Biochemist: The target is a DUF1653 domain-containing protein, or possibly one domain of it: MNPRIVFARSAQKHSYTLADVTHAFVNATRTEVYEQGGDVIYKFTGLHHGDPLVPSIEVIMKRTPDDALVVFHVNAEQGGFWDRPVEEQLDDTNE

The starting binder is a nanobody, numbered sequentially along its chain: EVQLVESGGGLVQAGGSLRLSCVASGITVSRAVLAWYRQPPGNERDWVATILGSFTFYADSVKGRFTVSRDNAKNTLYLQMNSLEPEDTATYYCWDFQYRIWGQGTLVTVSS

Modelled complex:
Amino acid sequence: MNPRIVFARSAQKHSYTLADVTHAFVNATRTEVYEQGGDVIYKFTGLHHGDPLVPSIEVIMKRTPDDALVVFHVNAEQGGFWDRPVEEQLDDTNE
Amino acid sequence: EVQLVESGGGLVQAGGSLRLSCVASGITVSRAVLAWYRQPPGNERDWVATILGSFTFYADSVKGRFTVSRDNAKNTLYLQMNSLEPEDTATYYCWDFQYRIWGQGTLVTVSS
Repeated sequence: MNPRIVFARSAQKHSYTLADVTHAFVNATRTEVYEQGGDVIYKFTGLHHGDPLVPSIEVIMKRTPDDALVVFHVNAEQGGFWDRPVEEQLDDTNE
Repeated sequence: EVQLVESGGGLVQAGGSLRLSCVASGITVSRAVLAWYRQPPGNERDWVATILGSFTFYADSVKGRFTVSRDNAKNTLYLQMNSLEPEDTATYYCWDFQYRIWGQGTLVTVSS
């Protein structure tokens, strides 16, 4: 059963799965935890399992006050991830 | 200062049960993302379980046998280990996601 963990449309651009996010989460190399408007934001990089061309991934997800987990961003780790504000990376309206 | 202190390890027979504790200071367990890892003798540290809000995540090797939980009044994380097997022998560590701080570990030995 789906335990209220969902991928936002912005996180569905690539073929990353919950298993990939979970693996990176438990093998995190850098983390930031932040509260925003009642949500808890988790920004992190971590190891990617099974793909030597993508050794690590970058993730932004949030936990809502009603205890749902939403993955907003997941991609191969790229430069600049840690230099951008979390708020900028949560905005799906990037033009 | 953030500290995590594990306890409750010991010698137990296969099929037995044991509860590990991780007492936290400098963080509030009810709001933290906390995990258990283990390092079998001569091997690398493996992930065991994570608690995040009401969400719990388990390694496949321990699903159905281990339960992670917390007691907010005692600021303590627990790992209830049931149906223990010799392959569960390891030093068990508590870990915090935000600060990436480890405890000192507690040894669990499961005899056959």

Where do they meet?

Structural biologist: The site joins a target helix bearing Phe25 and Val26 with strands bearing Ile5, Thr31, Tyr42, Arg63, Asp67 and Leu69. The binder's CDR2 loop reaches from Phe25 to the target's N-terminus, its CDR3 lies along Thr31, and its framework touches Val26. Every complex here is modeled, and every binding outcome is a prediction rather than a measurement.

Biochemist: Judge the candidate combining V33L, G53S and S54P: does binding drop?

Structural biologist: No, predicted binding holds steady. The binder's Leu33 keeps the target's Tyr42 but loses Phe25, and its Ser53 gains a backbone hydrogen bond to the target's Arg63. Proline cannot donate hydrogen bonds, so position 54 now simply rests against the target's Pro3 and Asp67. Gains and losses may cancel, and the starting design stays.

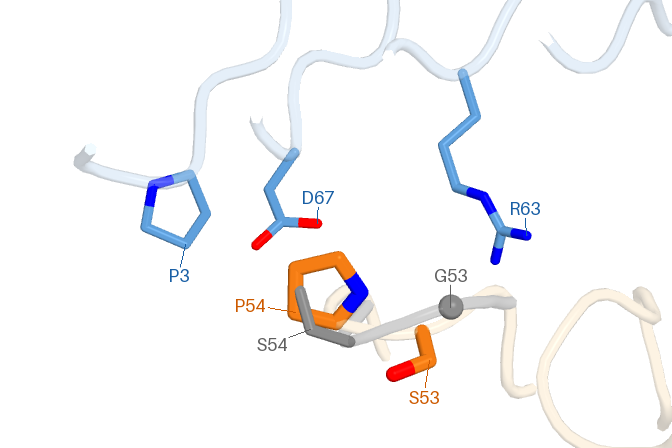
S54P and G53S near the target's Pro3, Arg63 and Asp67, with old side chains gray, new ones orange and target residues blue. Dashes in these pictures mark polar contacts in a single prediction; the text goes by what most predictions agree on, which may be fewer bonds.

Biochemist: Any binding penalty from F55N?

Structural biologist: Yes, a predicted penalty. Phe55 in CDR2 covers the target's Pro3, Arg4, Ile5, Asp67, Ala68 and Leu69. Asparagine replaces that with a hydrogen bond to Asp67's backbone, while the binder's Ser54 switches a hydrogen bond from Asp67 to Arg4. In this setting, the polar contacts apparently don't repay the lost packing.

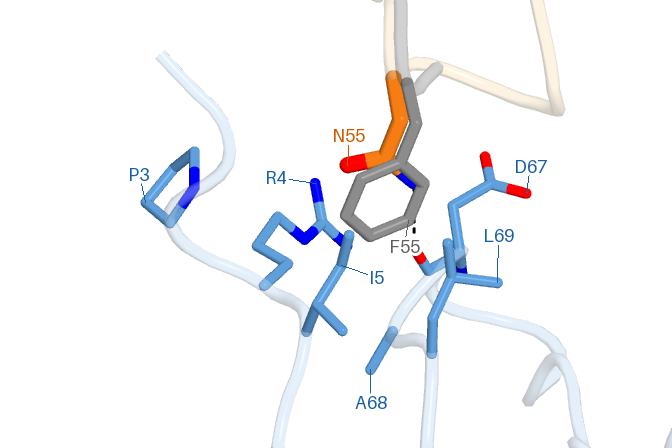
F55N beside the target's Pro3, Arg4, Ile5, Asp67, Ala68 and Leu69.

Biochemist: Suppose we swap in F55V. Is that an upgrade?

Structural biologist: No, a predicted downgrade. Valine still meets the target's Pro3, Ile5 and Leu69, but loses Arg4, Asp67 and Ala68. It is hydrophobic, yet probably too small to replace the ring.

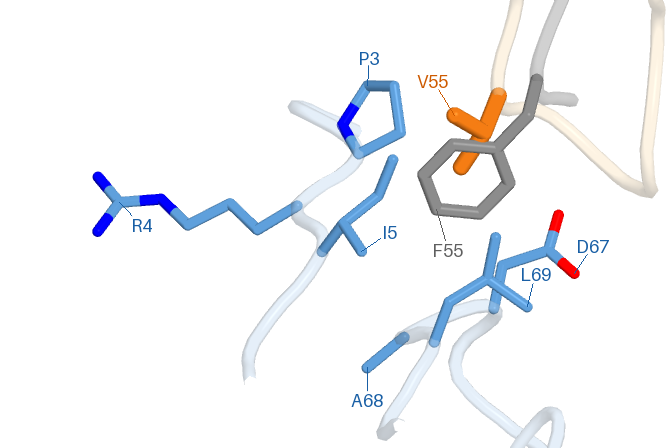
F55V with target residues Pro3, Ile5 and Leu69 among those drawn.

Biochemist: Compared with the best design so far, does S30D improve binding?

Structural biologist: No, it is predicted to be on a par. Ser30 in CDR1 has no steady contact, and aspartate only grazes the target's Arg63, seemingly too little for the opposite charges to matter. Serine stays.

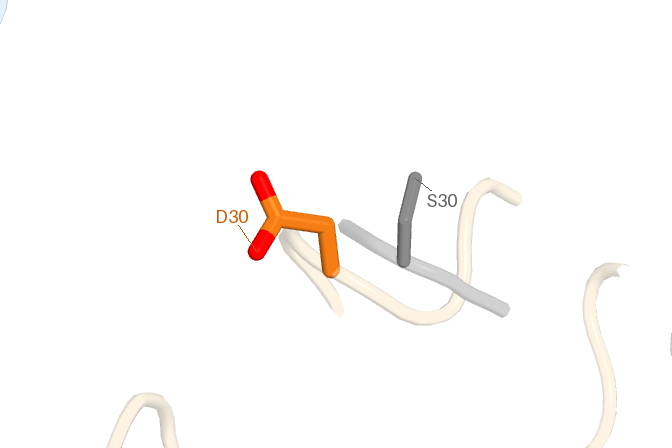
S30D, with no target residue close enough to be drawn.

Biochemist: Should R100M count as a gain-of-binding swap?

Structural biologist: Yes, it gains predicted binding and becomes the best design so far. Arg100 in CDR3 lies against the target's Thr29 and Thr31 and hydrogen-bonds to Thr29's backbone. Methionine gives up that bond but extends the packing to the target's Arg30. A long, uncharged chain plausibly suits this positively charged neighbor better.

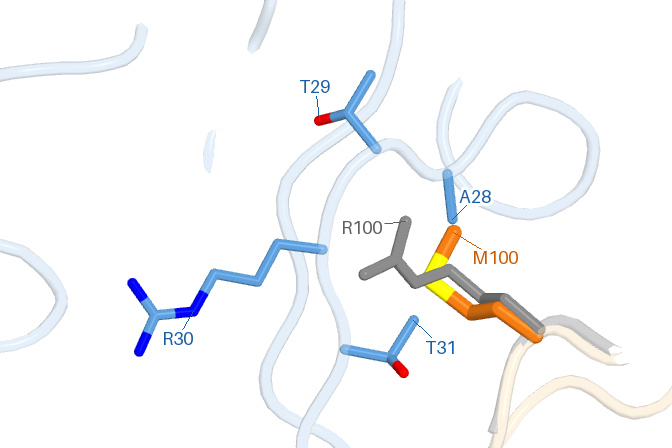
R100M beside the target's Ala28, Thr29, Arg30 and Thr31.

Biochemist: Now judge L52G: does binding drop?

Structural biologist: Yes, it drops in the prediction. Leu52 in CDR2 nestles against the target's Phe25, Tyr42 and Leu69, whereas glycine merely brushes Arg63. The binder's Phe57 picks up contact with Phe25 as its Thr50 loses it. Removing the side chain probably leaves a hydrophobic gap and loosens the loop.

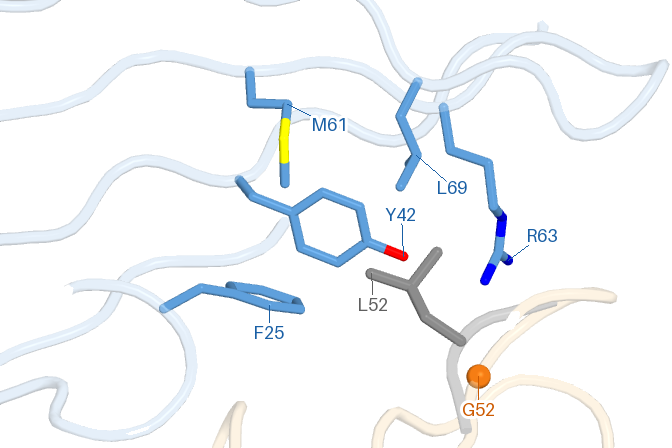
L52G among the target's Phe25, Tyr42, Met61, Arg63 and Leu69.

Biochemist: Does Q98R carry a penalty?

Structural biologist: None is predicted, and no bonus either. Both versions of this CDR3 residue touch the target's Val33 and bond to its Thr31 through their backbone, which needs no particular side chain. Arginine adds a hydrogen bond to that valine's backbone without evident benefit, so glutamine stays.

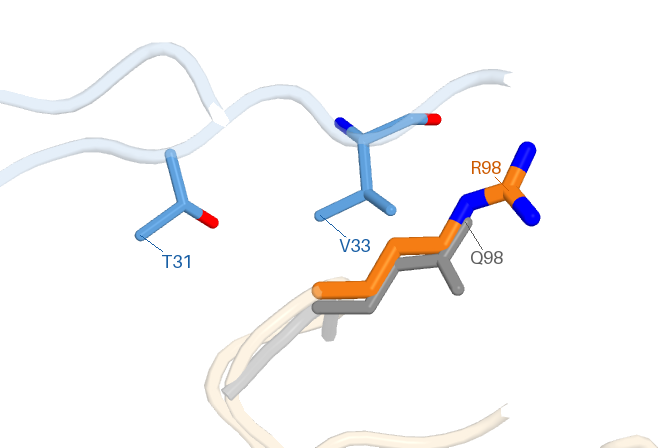
Q98R next to the target's Thr31 and Val33.

Biochemist: Would L52M, F55M and Q98E together be an upgrade?

Structural biologist: No, the model makes them a downgrade. Met52 keeps leucine's partners and adds the target's Arg63, while Glu98 keeps glutamine's contacts. Met55 reaches Arg63 too, but loses the target's Pro3, Arg4, Ile5 and Ala68, and the binder's Thr50 leaves Phe25. That lost packing is a plausible cause, though no swap is isolated.

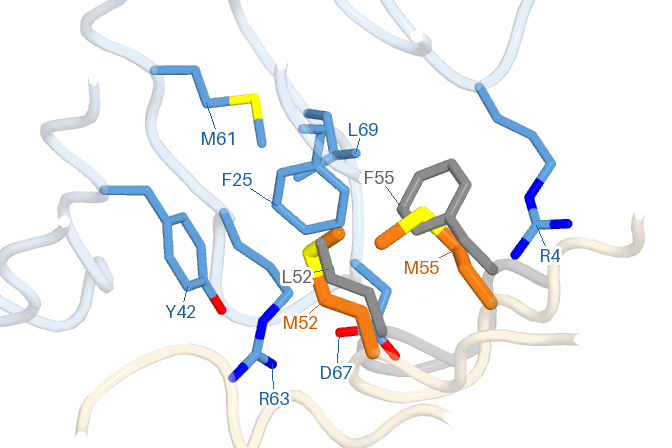
F55M and L52M near the target's Arg4, Phe25, Tyr42, Arg63, Asp67 and Leu69.

Biochemist: Against the best design so far, do L52Y, G53W and S54Y improve binding?

Structural biologist: No, predicted binding declines sharply. The binder cannot be placed reliably, so there are no new contacts to interpret. These bulky aromatics may overcrowd a turn that previously fitted against the target's Phe25, Tyr42 and Asp67.

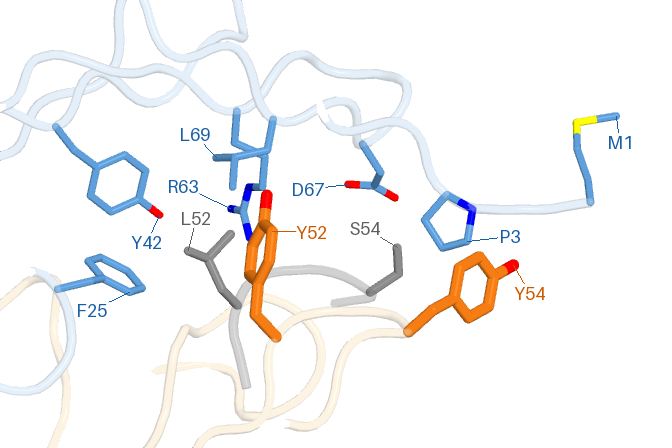
L52Y and S54Y with the target's Pro3, Phe25, Tyr42, Arg63, Asp67 and Leu69.

Biochemist: Is F55I a gain-of-binding swap?

Structural biologist: No, it is predicted to be neutral, so phenylalanine stays. Isoleucine holds the target's Pro3, Asp67 and Leu69 but loses Arg4, Ile5 and Ala68, and the binder's Thr50 slips off Phe25. An aromatic ring seems dispensable here, though the contacts don't clearly explain why isoleucine outdoes valine.

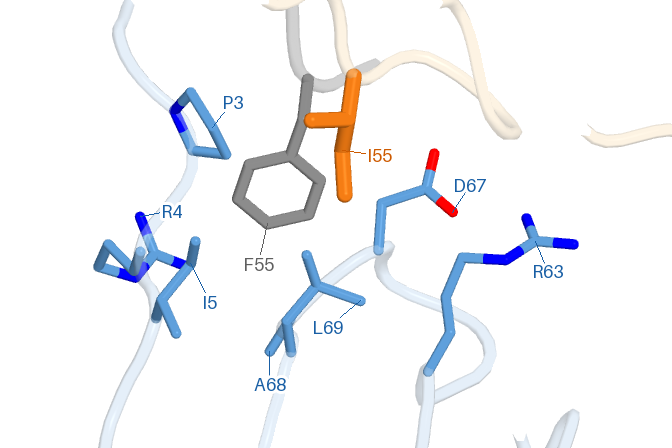
F55I near the target's Pro3, Arg4, Ile5, Asp67 and Leu69.

Biochemist: Take F97H: does binding drop?

Structural biologist: Yes, the predicted drop is steep. Phe97 in CDR3 sits among the target's Phe25, Thr31, Val33, Tyr42 and Phe44. Histidine hydrogen-bonds to Phe25's backbone but retains packing only with Thr31. The binder's Leu52 also loses Phe25, and its Gln98 loses the bond to Thr31. New CDR1 contacts apparently cannot offset the thinner packing around Phe25.

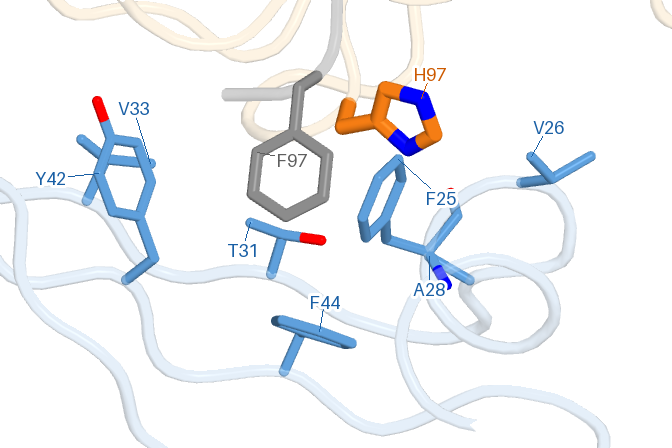
F97H among the target's Phe25, Thr31, Val33, Tyr42 and Phe44.

Biochemist: Any penalty from M100V?

Structural biologist: Yes, a large predicted one. Methionine stretches along the target's Thr29, Arg30 and Thr31, while short, branched valine scarcely reaches Thr31. The binder's Phe97 gains contact with the target's Ala28, but reach at position 100 seems to matter more.

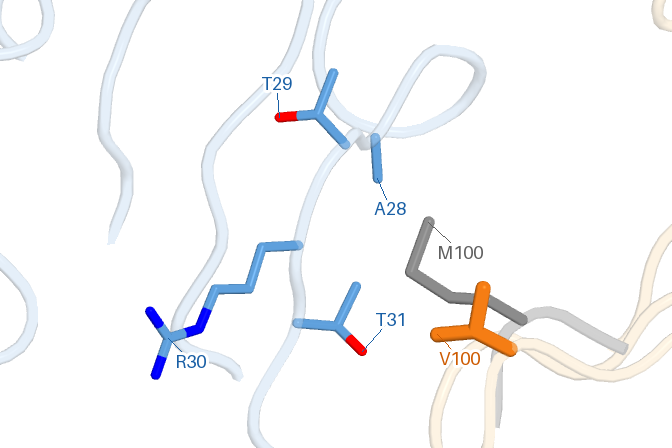
M100V beside the target's Ala28, Thr29, Arg30 and Thr31.

Biochemist: Suppose we combine S30D, R31K and F97R. An upgrade?

Structural biologist: Yes, a predicted upgrade, and this candidate is now the best design so far. The pose shifts. The binder's Asp30 forms a salt bridge and a backbone hydrogen bond with the target's Arg63. Lys31 keeps arginine's salt bridge to the target's Glu35, adding packing against Val40 and a backbone bond to Tyr42. Arg97 leaves the target's Val33, Tyr42 and Phe44, but lies along Phe25, Ala28 and Thr31, hydrogen-bonding to Thr31 and Phe25's backbone.

The binder's Phe57 moves from the target's Ile5 onto the helix, while its Tyr37 and Gln98 lose hydrogen bonds. S30D alone was neutral, so any contribution it makes probably depends on the new setting. No single swap can take the credit.

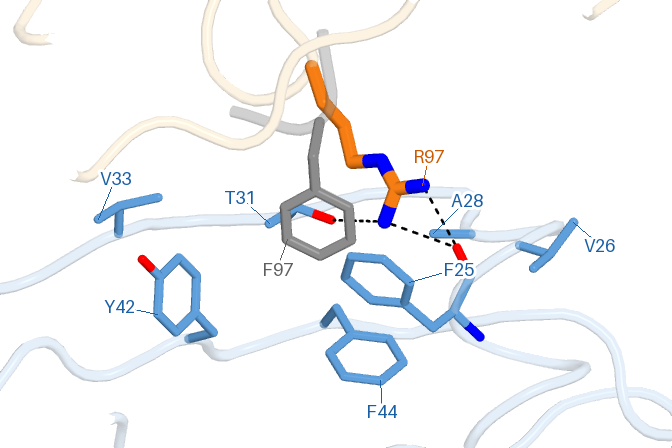
F97R near the target's Phe25, Ala28, Thr31, Val33, Tyr42 and Phe44.

Biochemist: Compared with that design, do D30Q, L52Q and R97T improve binding?

Structural biologist: No, predicted binding falls a long way, and the model finds no trustworthy arrangement. The swaps remove the charge facing the target's Arg63, put a polar group by its Phe25 and Tyr42, and shorten the chain along Thr31. Any of these could contribute.

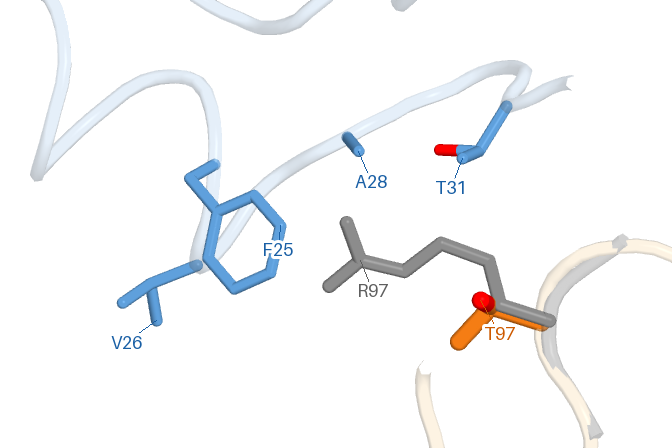
R97T laid onto the earlier design's pose, near the target's Phe25, Val26, Ala28 and Thr31.

Biochemist: Should R97S count as a gain?

Structural biologist: No, it loses predicted binding. Serine keeps its packing and hydrogen bond with the target's Thr31 but reaches neither Phe25 nor Ala28. The binder's Val33 and Leu52 also lose Phe25, although its Tyr37 regains a bond to the target's Val26 backbone. Arginine's length probably helps seat the binder around the helix.

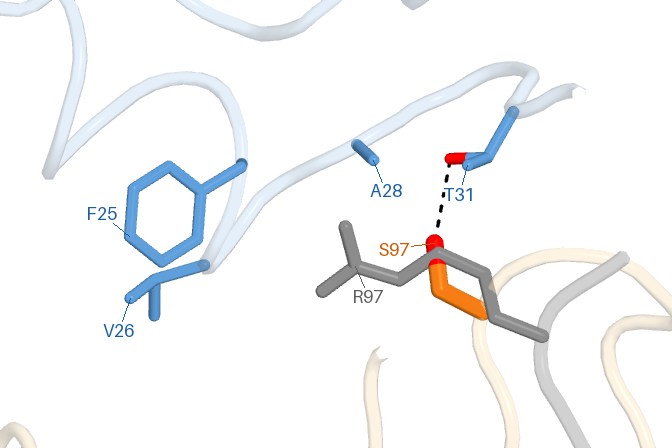
R97S beside the target's Phe25, Val26, Ala28 and Thr31.

Biochemist: Judge F55N in the current design: does binding drop?

Structural biologist: No, predicted binding climbs, making this the best design so far. Asparagine gives up some of the ring's coverage, but this time stays against the target's Pro3 and Leu69 and hydrogen-bonds to the backbones of both Arg4 and Asp67. The binder's Ser54 and Thr56 gain bonds to the target's Asn2, and its Phe57 gains Pro3. The same swap hurt earlier, so the shifted pose presumably lets the amide make these bonds while keeping some packing.

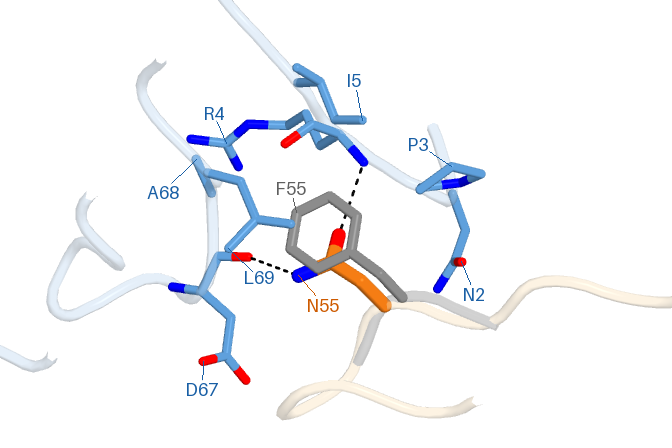
F55N with the target's Asn2, Pro3, Arg4, Asp67 and Leu69.

Biochemist: Any penalty from R97Q?

Structural biologist: Yes, a heavy one in the prediction. Glutamine keeps the target's Ala28 and Thr31 but loses both the packing and the backbone bond at Phe25. The binder's Ser54 and Thr56 also let go of the target's Asn2, suggesting that position 97 steadies distant contacts.

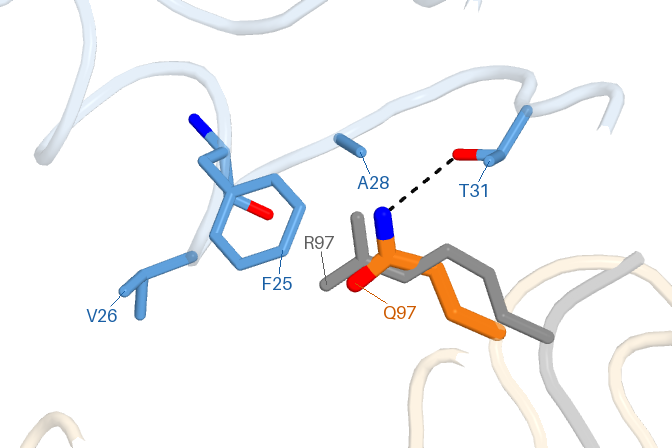
R97Q beside the target's Phe25, Val26, Ala28 and Thr31.

Biochemist: Which design comes out best overall?

Structural biologist: The one carrying S30D, R31K, F55N, F97R and R100M. It has a confidently modeled interface and is predicted to bind far better than the start: EVQLVESGGGLVQAGGSLRLSCVASGITVDKAVLAWYRQPPGNERDWVATILGSNTFYADSVKGRFTVSRDNAKNTLYLQMNSLEPEDTATYYCWDRQYMIWGQGTLVTVSS

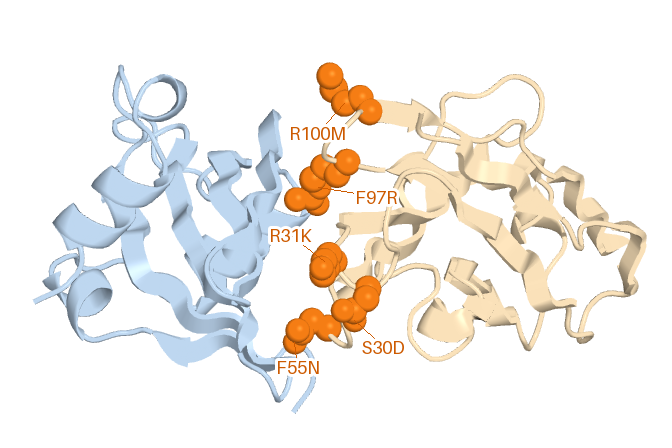
The whole final complex, target pale blue and binder pale orange, with side chains that differ from the start as orange spheres.

Biochemist: So what does this target want from a binder?

Structural biologist: The predictions favor a well-covered Phe25 on the target, with polar anchors around it. The binder's Val33, Thr50, Leu52 and Phe57 supply that cover, together with a side chain at 97 that also lies against Phe25: phenylalanine in the original pose, arginine in the shifted one. In the shifted pose, the binder's Asp30 and Lys31 complement the target's Arg63 and Glu35.

Binder position 55 depends on context, favoring phenylalanine or isoleucine originally, and asparagine once the loop can bond to the target's N-terminus. Position 100 favors long, uncharged methionine, although it is not among the final model's main contacts.

The predictions argue against glycine at 52, valine at 100, shorter polar residues at 97, and a run of bulky aromatics across 52 to 54.